Interviewer: The target is the transcription elongation factor GreA from the Patescibacteria group: MSNNDTNKIELTKEGLEELQTELTQLKEQKLVAVIKRVAKAREYGDLSENAEYHSAKEEQEFIETRIEEIELIISRSVVVQNTRSKSNIGIGTTVIVSKKGSKEKKELKVVGEFEADPVLGKISVGSPLGEALVGKKKGDKAVFQAPAGEIEYTIVEIK

The starting binder is a nanobody, numbered sequentially rather than by an antibody scheme: QVKLEESGGGLVQAGGSLRLSCAASGSTFSIYRMGWFRQAPGKEREFVADISRTGIFTYYADSVKGRFTIYRDNYKNTVYLQMNSLKPEDTAVYYCNAQSGFRQDEYWGQGTQVTVSS

Folding the sequences together gives this model.
Amino acid sequence: MSNNDTNKIELTKEGLEELQTELTQLKEQKLVAVIKRVAKAREYGDLSENAEYHSAKEEQEFIETRIEEIELIISRSVVVQNTRSKSNIGIGTTVIVSKKGSKEKKELKVVGEFEADPVLGKISVGSPLGEALVGKKKGDKAVFQAPAGEIEYTIVEIK
Amino acid sequence: QVKLEESGGGLVQAGGSLRLSCAASGSTFSIYRMGWFRQAPGKEREFVADISRTGIFTYYADSVKGRFTIYRDNYKNTVYLQMNSLKPEDTAVYYCNAQSGFRQDEYWGQGTQVTVSS
Repeated sequence: MSNNDTNKIELTKEGLEELQTELTQLKEQKLVAVIKRVAKAREYGDLSENAEYHSAKEEQEFIETRIEEIELIISRSVVVQNTRSKSNIGIGTTVIVSKKGSKEKKELKVVGEFEADPVLGKISVGSPLGEALVGKKKGDKAVFQAPAGEIEYTIVEIK
Repeated sequence: QVKLEESGGGLVQAGGSLRLSCAASGSTFSIYRMGWFRQAPGKEREFVADISRTGIFTYYADSVKGRFTIYRDNYKNTVYLQMNSLKPEDTAVYYCNAQSGFRQDEYWGQGTQVTVSS
């Protein structure tokens, strides 16, 4: 059997660049600062009762964990070019949708699994909504299951 | 709970080497940052080295950089401290430490004596 890694992670070019920027900031600024903070805290007393030491160690663990997470994502990433047709929805596509029974329109961007940000309208291709949108065209309906029940969108525009 | 058992201490001549081991039992070893501290008589316990849960990040006290190496084997639930170019100043009881910042768990071993003769 081949040694194919089935855990490939699709990213937009923008998404990869954002992760690389965060990684640099974590490694060159935040980790350096927290290591100094830990060393300084060790100088000021009994470690078991040193709240600053424990707080700094928590921050160190968070930063290290995030660095490891980002490095793993990048090492398994495949950049998906934004080659979207205005007729088809895929990763990198921005769409305008209208929910059934509503006149309000929403702008959504379909992104890779690790780029999702619902507050910014970035919808994971692996989510129920993302799966319902991929491959659709203007005028199509996307129906998916959400915790509150079935939801239907109509695709108003593919930008 | 995590139980930590140190071994590998002893008497060694200056310039010599020792490898300390700390075997963990009772809980998932791989979620803990592991470390070594030491305490000489009449002194406060001091940091020697630690290693992140995955082993990717290692940190050393300035006094031991270049001479000591920390590493871990998550299959054996063991952390090691390779101590080379030992000096009389390295004489202390060495303690293994396991900690998780978010769980606020911290465990210590009973210690192993290292004595470096001139």

What does the site look like?

Designer: It is mostly helical and highly charged. The target presents acidic E58, E61, E64 and E68, basic R42 and K57, and hydrophobic L31, I35 and I67. The nanobody's CDR2 makes much of the contact, with help from CDR1, CDR3 and the framework. Every structure and outcome here is a prediction, with no measured affinity behind it.

Interviewer: The first round pairs T54S with Y59L in CDR2. What happens?

Designer: The predicted effect is strongly negative, with no reliable binding pose. In the starting design, binder T54 hydrogen-bonds to and rests against target E68, while binder Y59 lies against target I35 and E64 and hydrogen-bonds to the latter. Serine keeps a hydroxyl, whereas leucine gives up both ring and hydroxyl, but this round cannot separate the two mutations.

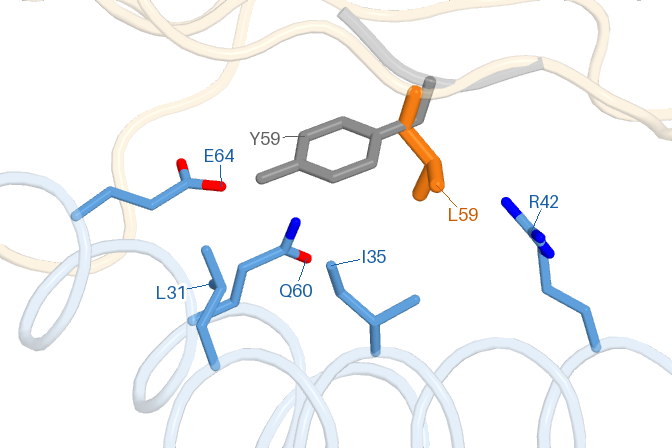
Y59L near target I35 and E64, with the old side chain gray, the new one orange and target residues blue, as in all the close-ups. The close-ups each come from a single predicted structure, whose polar contacts are dashed; the text goes by what most predictions agree on, which may be fewer bonds.

Interviewer: What about S52R in CDR2 with G101Q in CDR3?

Designer: Together they have a large negative predicted effect. Binder S52 only grazes target E64 and E68, and the backbone of binder G101 hydrogen-bonds to target E61. Arginine might seem suited to those acids, but both replacements add considerable bulk. Either could crowd the interface, though no dependable pose remains to show it.

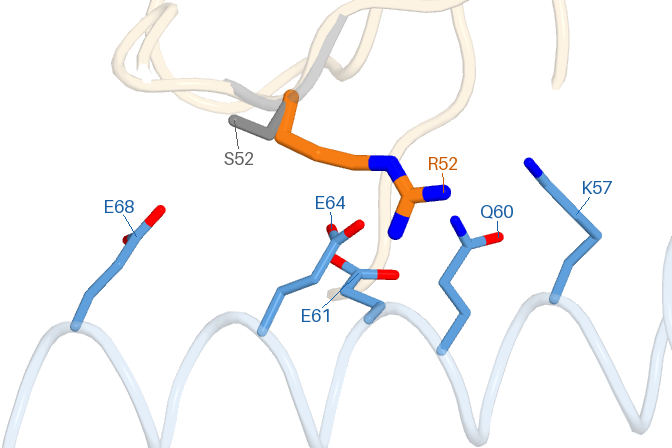
S52R laid onto the earlier design's pose, near target E61, E64 and E68.

Interviewer: And F57W in CDR2?

Designer: Its predicted effect is negative. Binder F57 nestles against target L31, E64, I67 and E68. Tryptophan keeps those partners and adds a hydrogen bond to E68, so the contacts alone don't explain the decline. The larger ring may fit less comfortably.

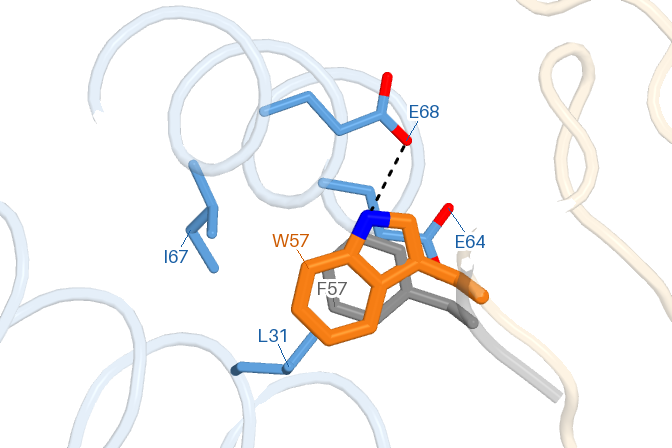
F57W among target L31, E64, I67 and E68.

Interviewer: How does Y59W fare?

Designer: The predicted effect is sharply negative, and the binder's placement becomes uncertain. Tryptophan is still aromatic, but it is broader than tyrosine and carries its hydrogen-bond donor elsewhere. It probably cannot both cover target I35 and reach target E64 as tyrosine does.

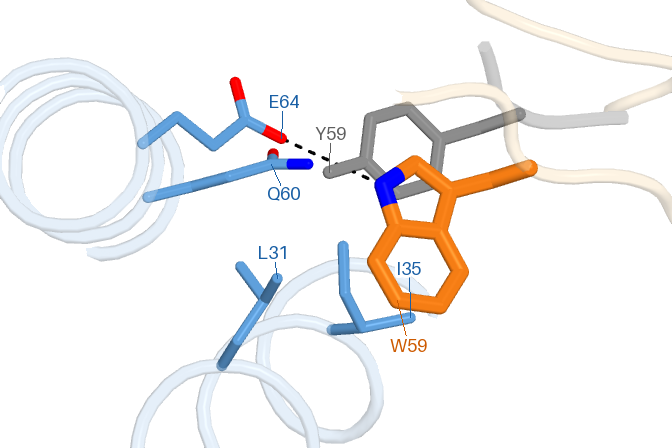
Y59W near target L31, I35 and E64.

Interviewer: What does R53L do in CDR2?

Designer: It has a strongly negative predicted effect and leaves no convincing pose. Binder R53 hydrogen-bonds to target T65, which leucine's side chain cannot do. The mutation also removes a positive charge facing an acidic helix, and that may matter more than the particular bond.

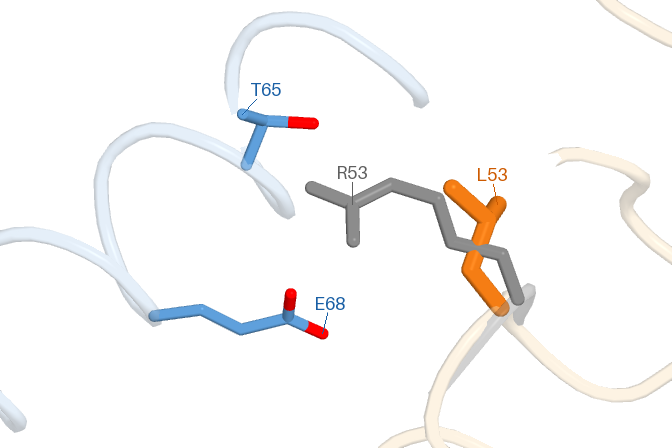
R53L laid onto the earlier design's pose, near target T65 and E68.

Interviewer: Suppose T54K comes with Y59F?

Designer: The predicted effect is very negative, without a trustworthy pose. Phenylalanine keeps the ring at binder position 59 but lacks the hydroxyl that bonds to target E64. Lysine replaces the short threonine beside target E68 with a long, flexible chain. Either change, or both, could be responsible.

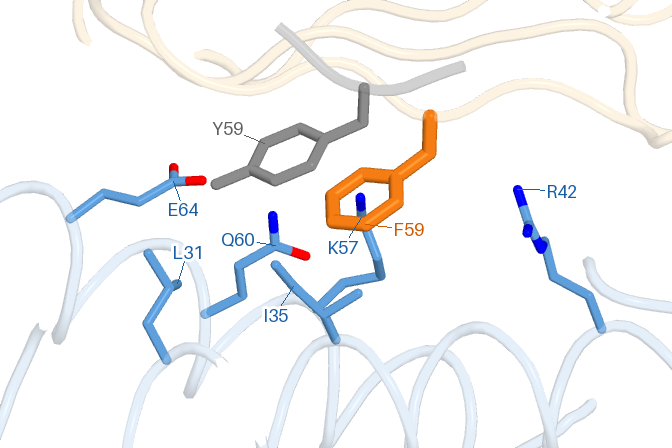
Y59F near target I35, Q60 and E64.

Interviewer: What follows from D50T in CDR2?

Designer: A large negative predicted effect, and the pose is no longer well defined. Binder D50 forms a salt bridge with target K57, which neutral threonine cannot replace. Binder R33 also sits close to that lysine, so the acid plausibly offsets repulsion between the positive charges.

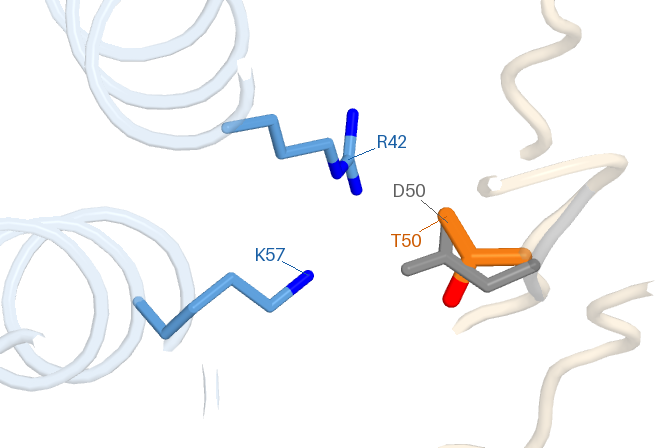
D50T laid onto the earlier design's pose, near target R42 and K57.

Interviewer: How is F57Y received?

Designer: The predicted effect is strongly negative, with no secure pose. Tyrosine adds only a hydroxyl, but binder F57 lies against hydrophobic L31 and I67 on the target. Burying a polar group there may cost water contacts or demand room that isn't available.

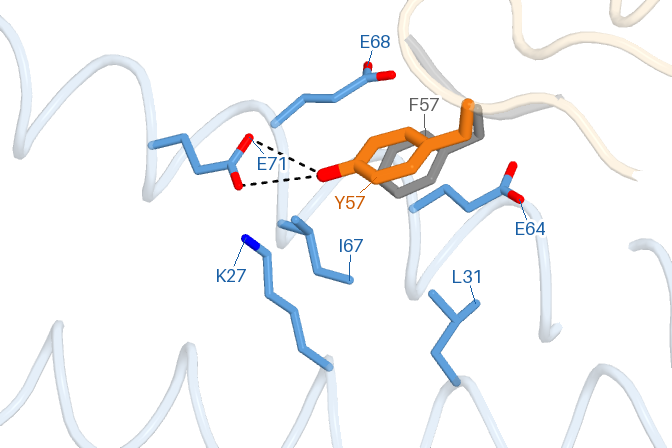
F57Y near target L31, E64, I67 and E68.

Interviewer: Take S52Y with I56K, both in CDR2.

Designer: That pair's predicted effect is heavily negative, and no clear pose emerges. Binder S52, which hardly reaches target E64 and E68, becomes a large ring. Binder I56, which leans on target E68, trades its branched hydrocarbon for a flexible, charged chain. Crowding or lost packing could explain the result, but neither mutation is isolated.

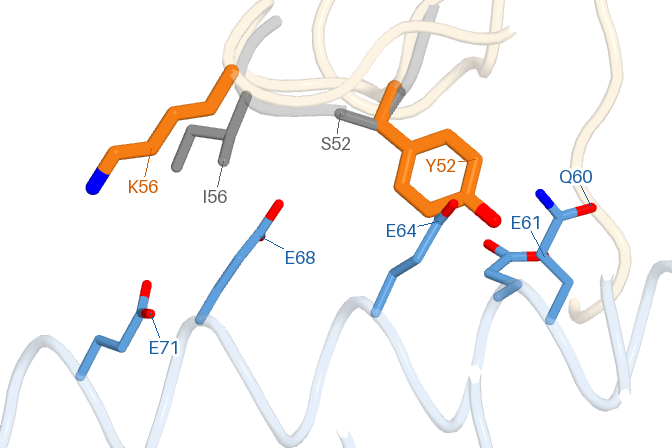
S52Y and I56K laid onto the earlier design's pose, near target E64, E68 and E71.

Interviewer: And I56Y alongside F57H?

Designer: Their predicted effect is negative by a wide margin, with the placement unresolved. These binder neighbors normally both press on target E68, and F57 also covers target L31, E64 and I67. One grows and the other shrinks while both gain polarity, which may spoil their shared hydrophobic surface.

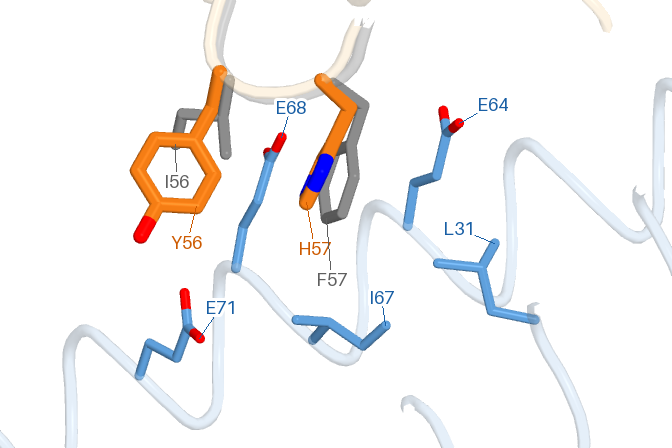
F57H and I56Y laid onto the earlier design's pose, near target L31, I67 and E68.

Interviewer: What about F57S?

Designer: The predicted effect is strongly negative, so the starting design is still the running best. No credible pose is found. Serine is small and polar, and would presumably leave target L31 and I67 uncovered where phenylalanine shields them.

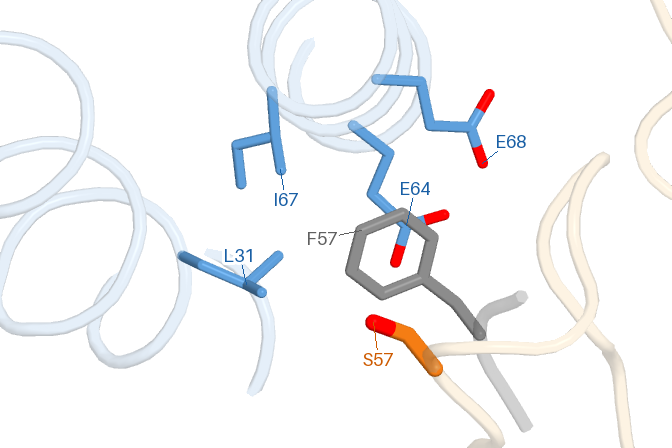
F57S near target L31, E64, I67 and E68.

Interviewer: This round combines G101P and F102L in CDR3. What is the result?

Designer: The predicted effect is positive, and both mutations enter the running best. Binder position 101 exchanges its backbone hydrogen bond to target E61 for proline packing against target K57 and E58. Binder F102 only brushes target E61, whereas leucine settles against E58 and E61. Binder R33 and R53 also gain salt bridges to target E61. A stiffer, better-seated loop may be the reason, though the credit belongs to the pair.

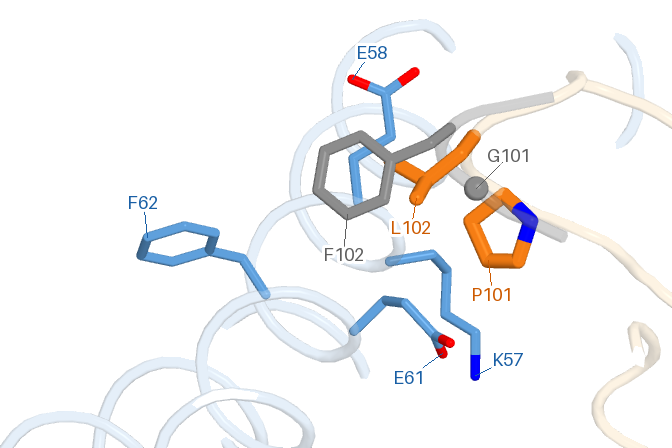
G101P and F102L beside target K57, E58 and E61.

Interviewer: On that background, what does D50E do?

Designer: Its predicted effect is positive, and it is carried forward. The salt bridge to target K57 is present before and after, so no new partner explains the gain. Glutamate's extra methylene may let the charges meet with less strain. Together with D50T, this suggests that the binder needs an acid here and benefits from reach.

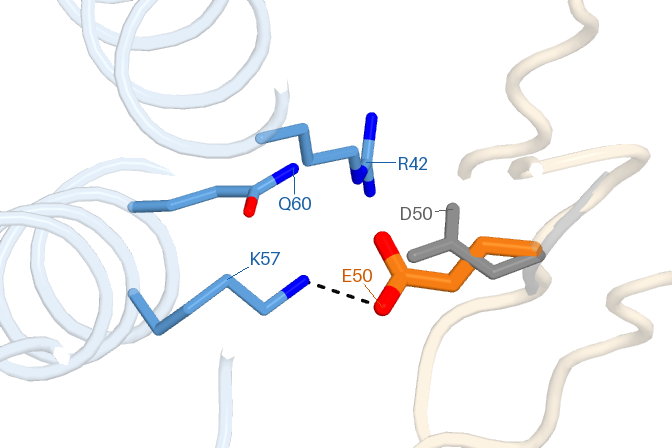
D50E near target R42, K57 and Q60.

Interviewer: How does T54S behave alone?

Designer: The predicted effect is essentially neutral, and the running best keeps threonine. Serine retains the hydrogen bond to target E68 but loses the packing, so the methyl group seems dispensable. That points to Y59L as the likelier problem in the first round, although the background has since changed.

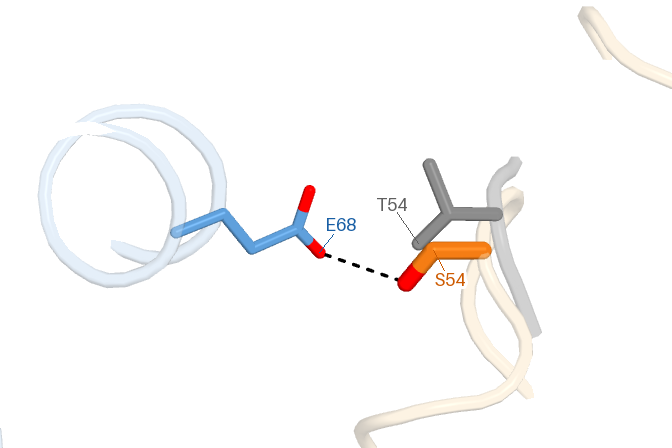
T54S beside target E68.

Interviewer: And F57H by itself?

Designer: It has a large negative predicted effect, with no stable placement on the target. Histidine offers a flat ring, but a smaller and more polar one, probably a poor match for target L31 and I67. This mutation could therefore account for the earlier result with I56Y, leaving that mutation's own effect unknown.

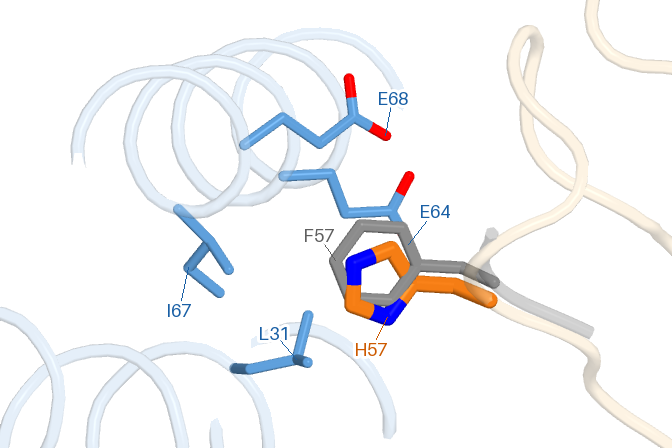
F57H near target L31, E64, I67 and E68.

Interviewer: What comes of E106F in CDR3?

Designer: The predicted effect is positive, making this the new running best. Binder E106 has no persistent target contact, while phenylalanine reaches L47 in a target loop. Binder Q99 also comes to rest against target Y53. The added hydrophobic contact plausibly extends the interface. Binder R53 loses its hydrogen bond to target T65, so that bond appears expendable in this design.

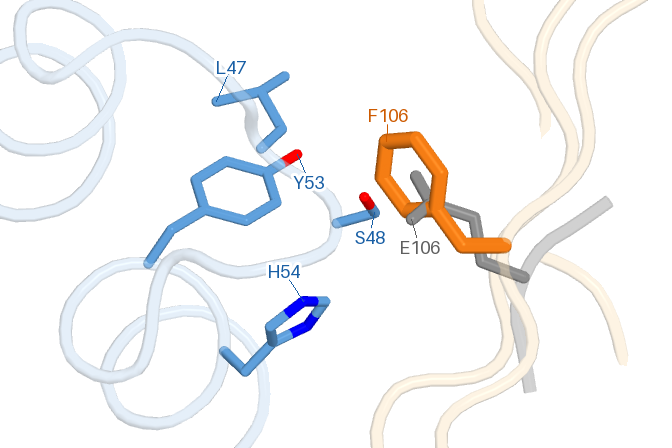
E106F near target L47, Y53 and H54.

Interviewer: What about T54N together with F106I?

Designer: The predicted effect is about neutral, so neither is kept. Binder N54 preserves the hydrogen bond to target E68 without threonine's packing, and binder I106 touches target L47 and H54. Elsewhere, binder F37 gains contact with target R42 and binder Q104 with target H54, while binder P101 loses contact with target E58. Both mutations may be tolerated, or their effects may cancel.

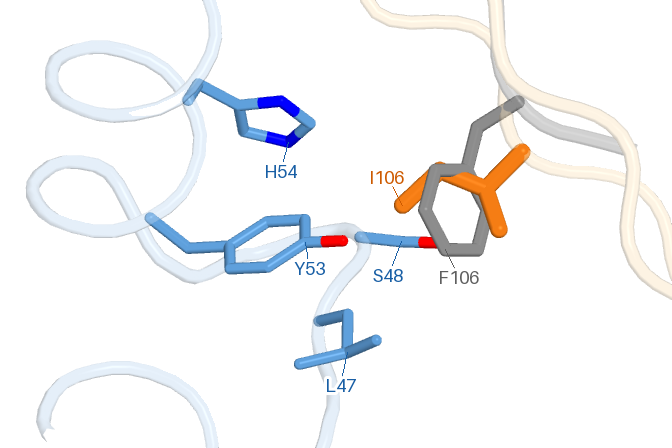
F106I near target L47, Y53 and H54.

Interviewer: Which design comes out best overall?

Designer: The one carrying D50E, G101P, F102L and E106F. It is predicted to be far better than the start, and its modelled interface is confident. Its sequence is: QVKLEESGGGLVQAGGSLRLSCAASGSTFSIYRMGWFRQAPGKEREFVAEISRTGIFTYYADSVKGRFTIYRDNYKNTVYLQMNSLKPEDTAVYYCNAQSPLRQDFYWGQGTQVTVSS

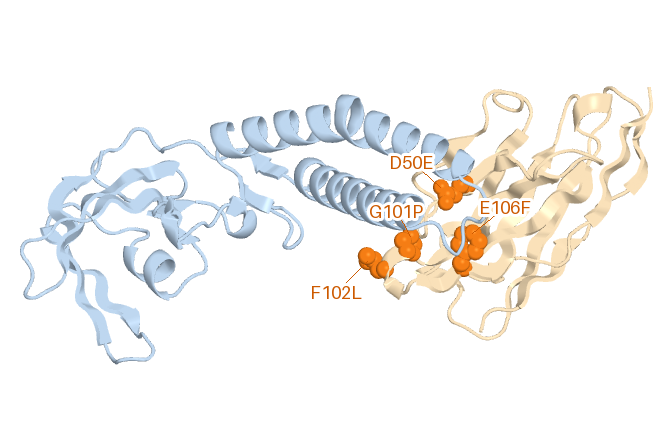
The whole final complex, with the target pale blue, the binder pale orange and side chains that differ from the start as orange spheres.

Interviewer: So what does this target want from a binder?

Designer: The predictions favor an aromatic core in CDR2, with phenylalanine at binder position 57 against target L31 and I67, and tyrosine at 59 covering target I35 and bonding to E64. Around it they favor matched charges: an acid at binder position 50, preferably glutamate, for target K57, and arginines at 33 and 53 facing target E61, with R33 also reaching E64. Binder position 54 seems to need only a small hydrogen-bonding side chain for target E68, with binder I56 packed alongside.

In CDR3, they favor proline and leucine together at 101 and 102, glutamine at 99 against target Y53, and a hydrophobic side chain at 106 for target L47. The binder's framework residues F37 and F47 complete the surface against target L47 and R42, respectively.

They argue against changing the size or polarity of binder F57, replacing Y59, or removing the charge at 50 or 53. Bulk at binder position 52 and lysine at 54 or 56 also look risky, although those appear only in paired mutations.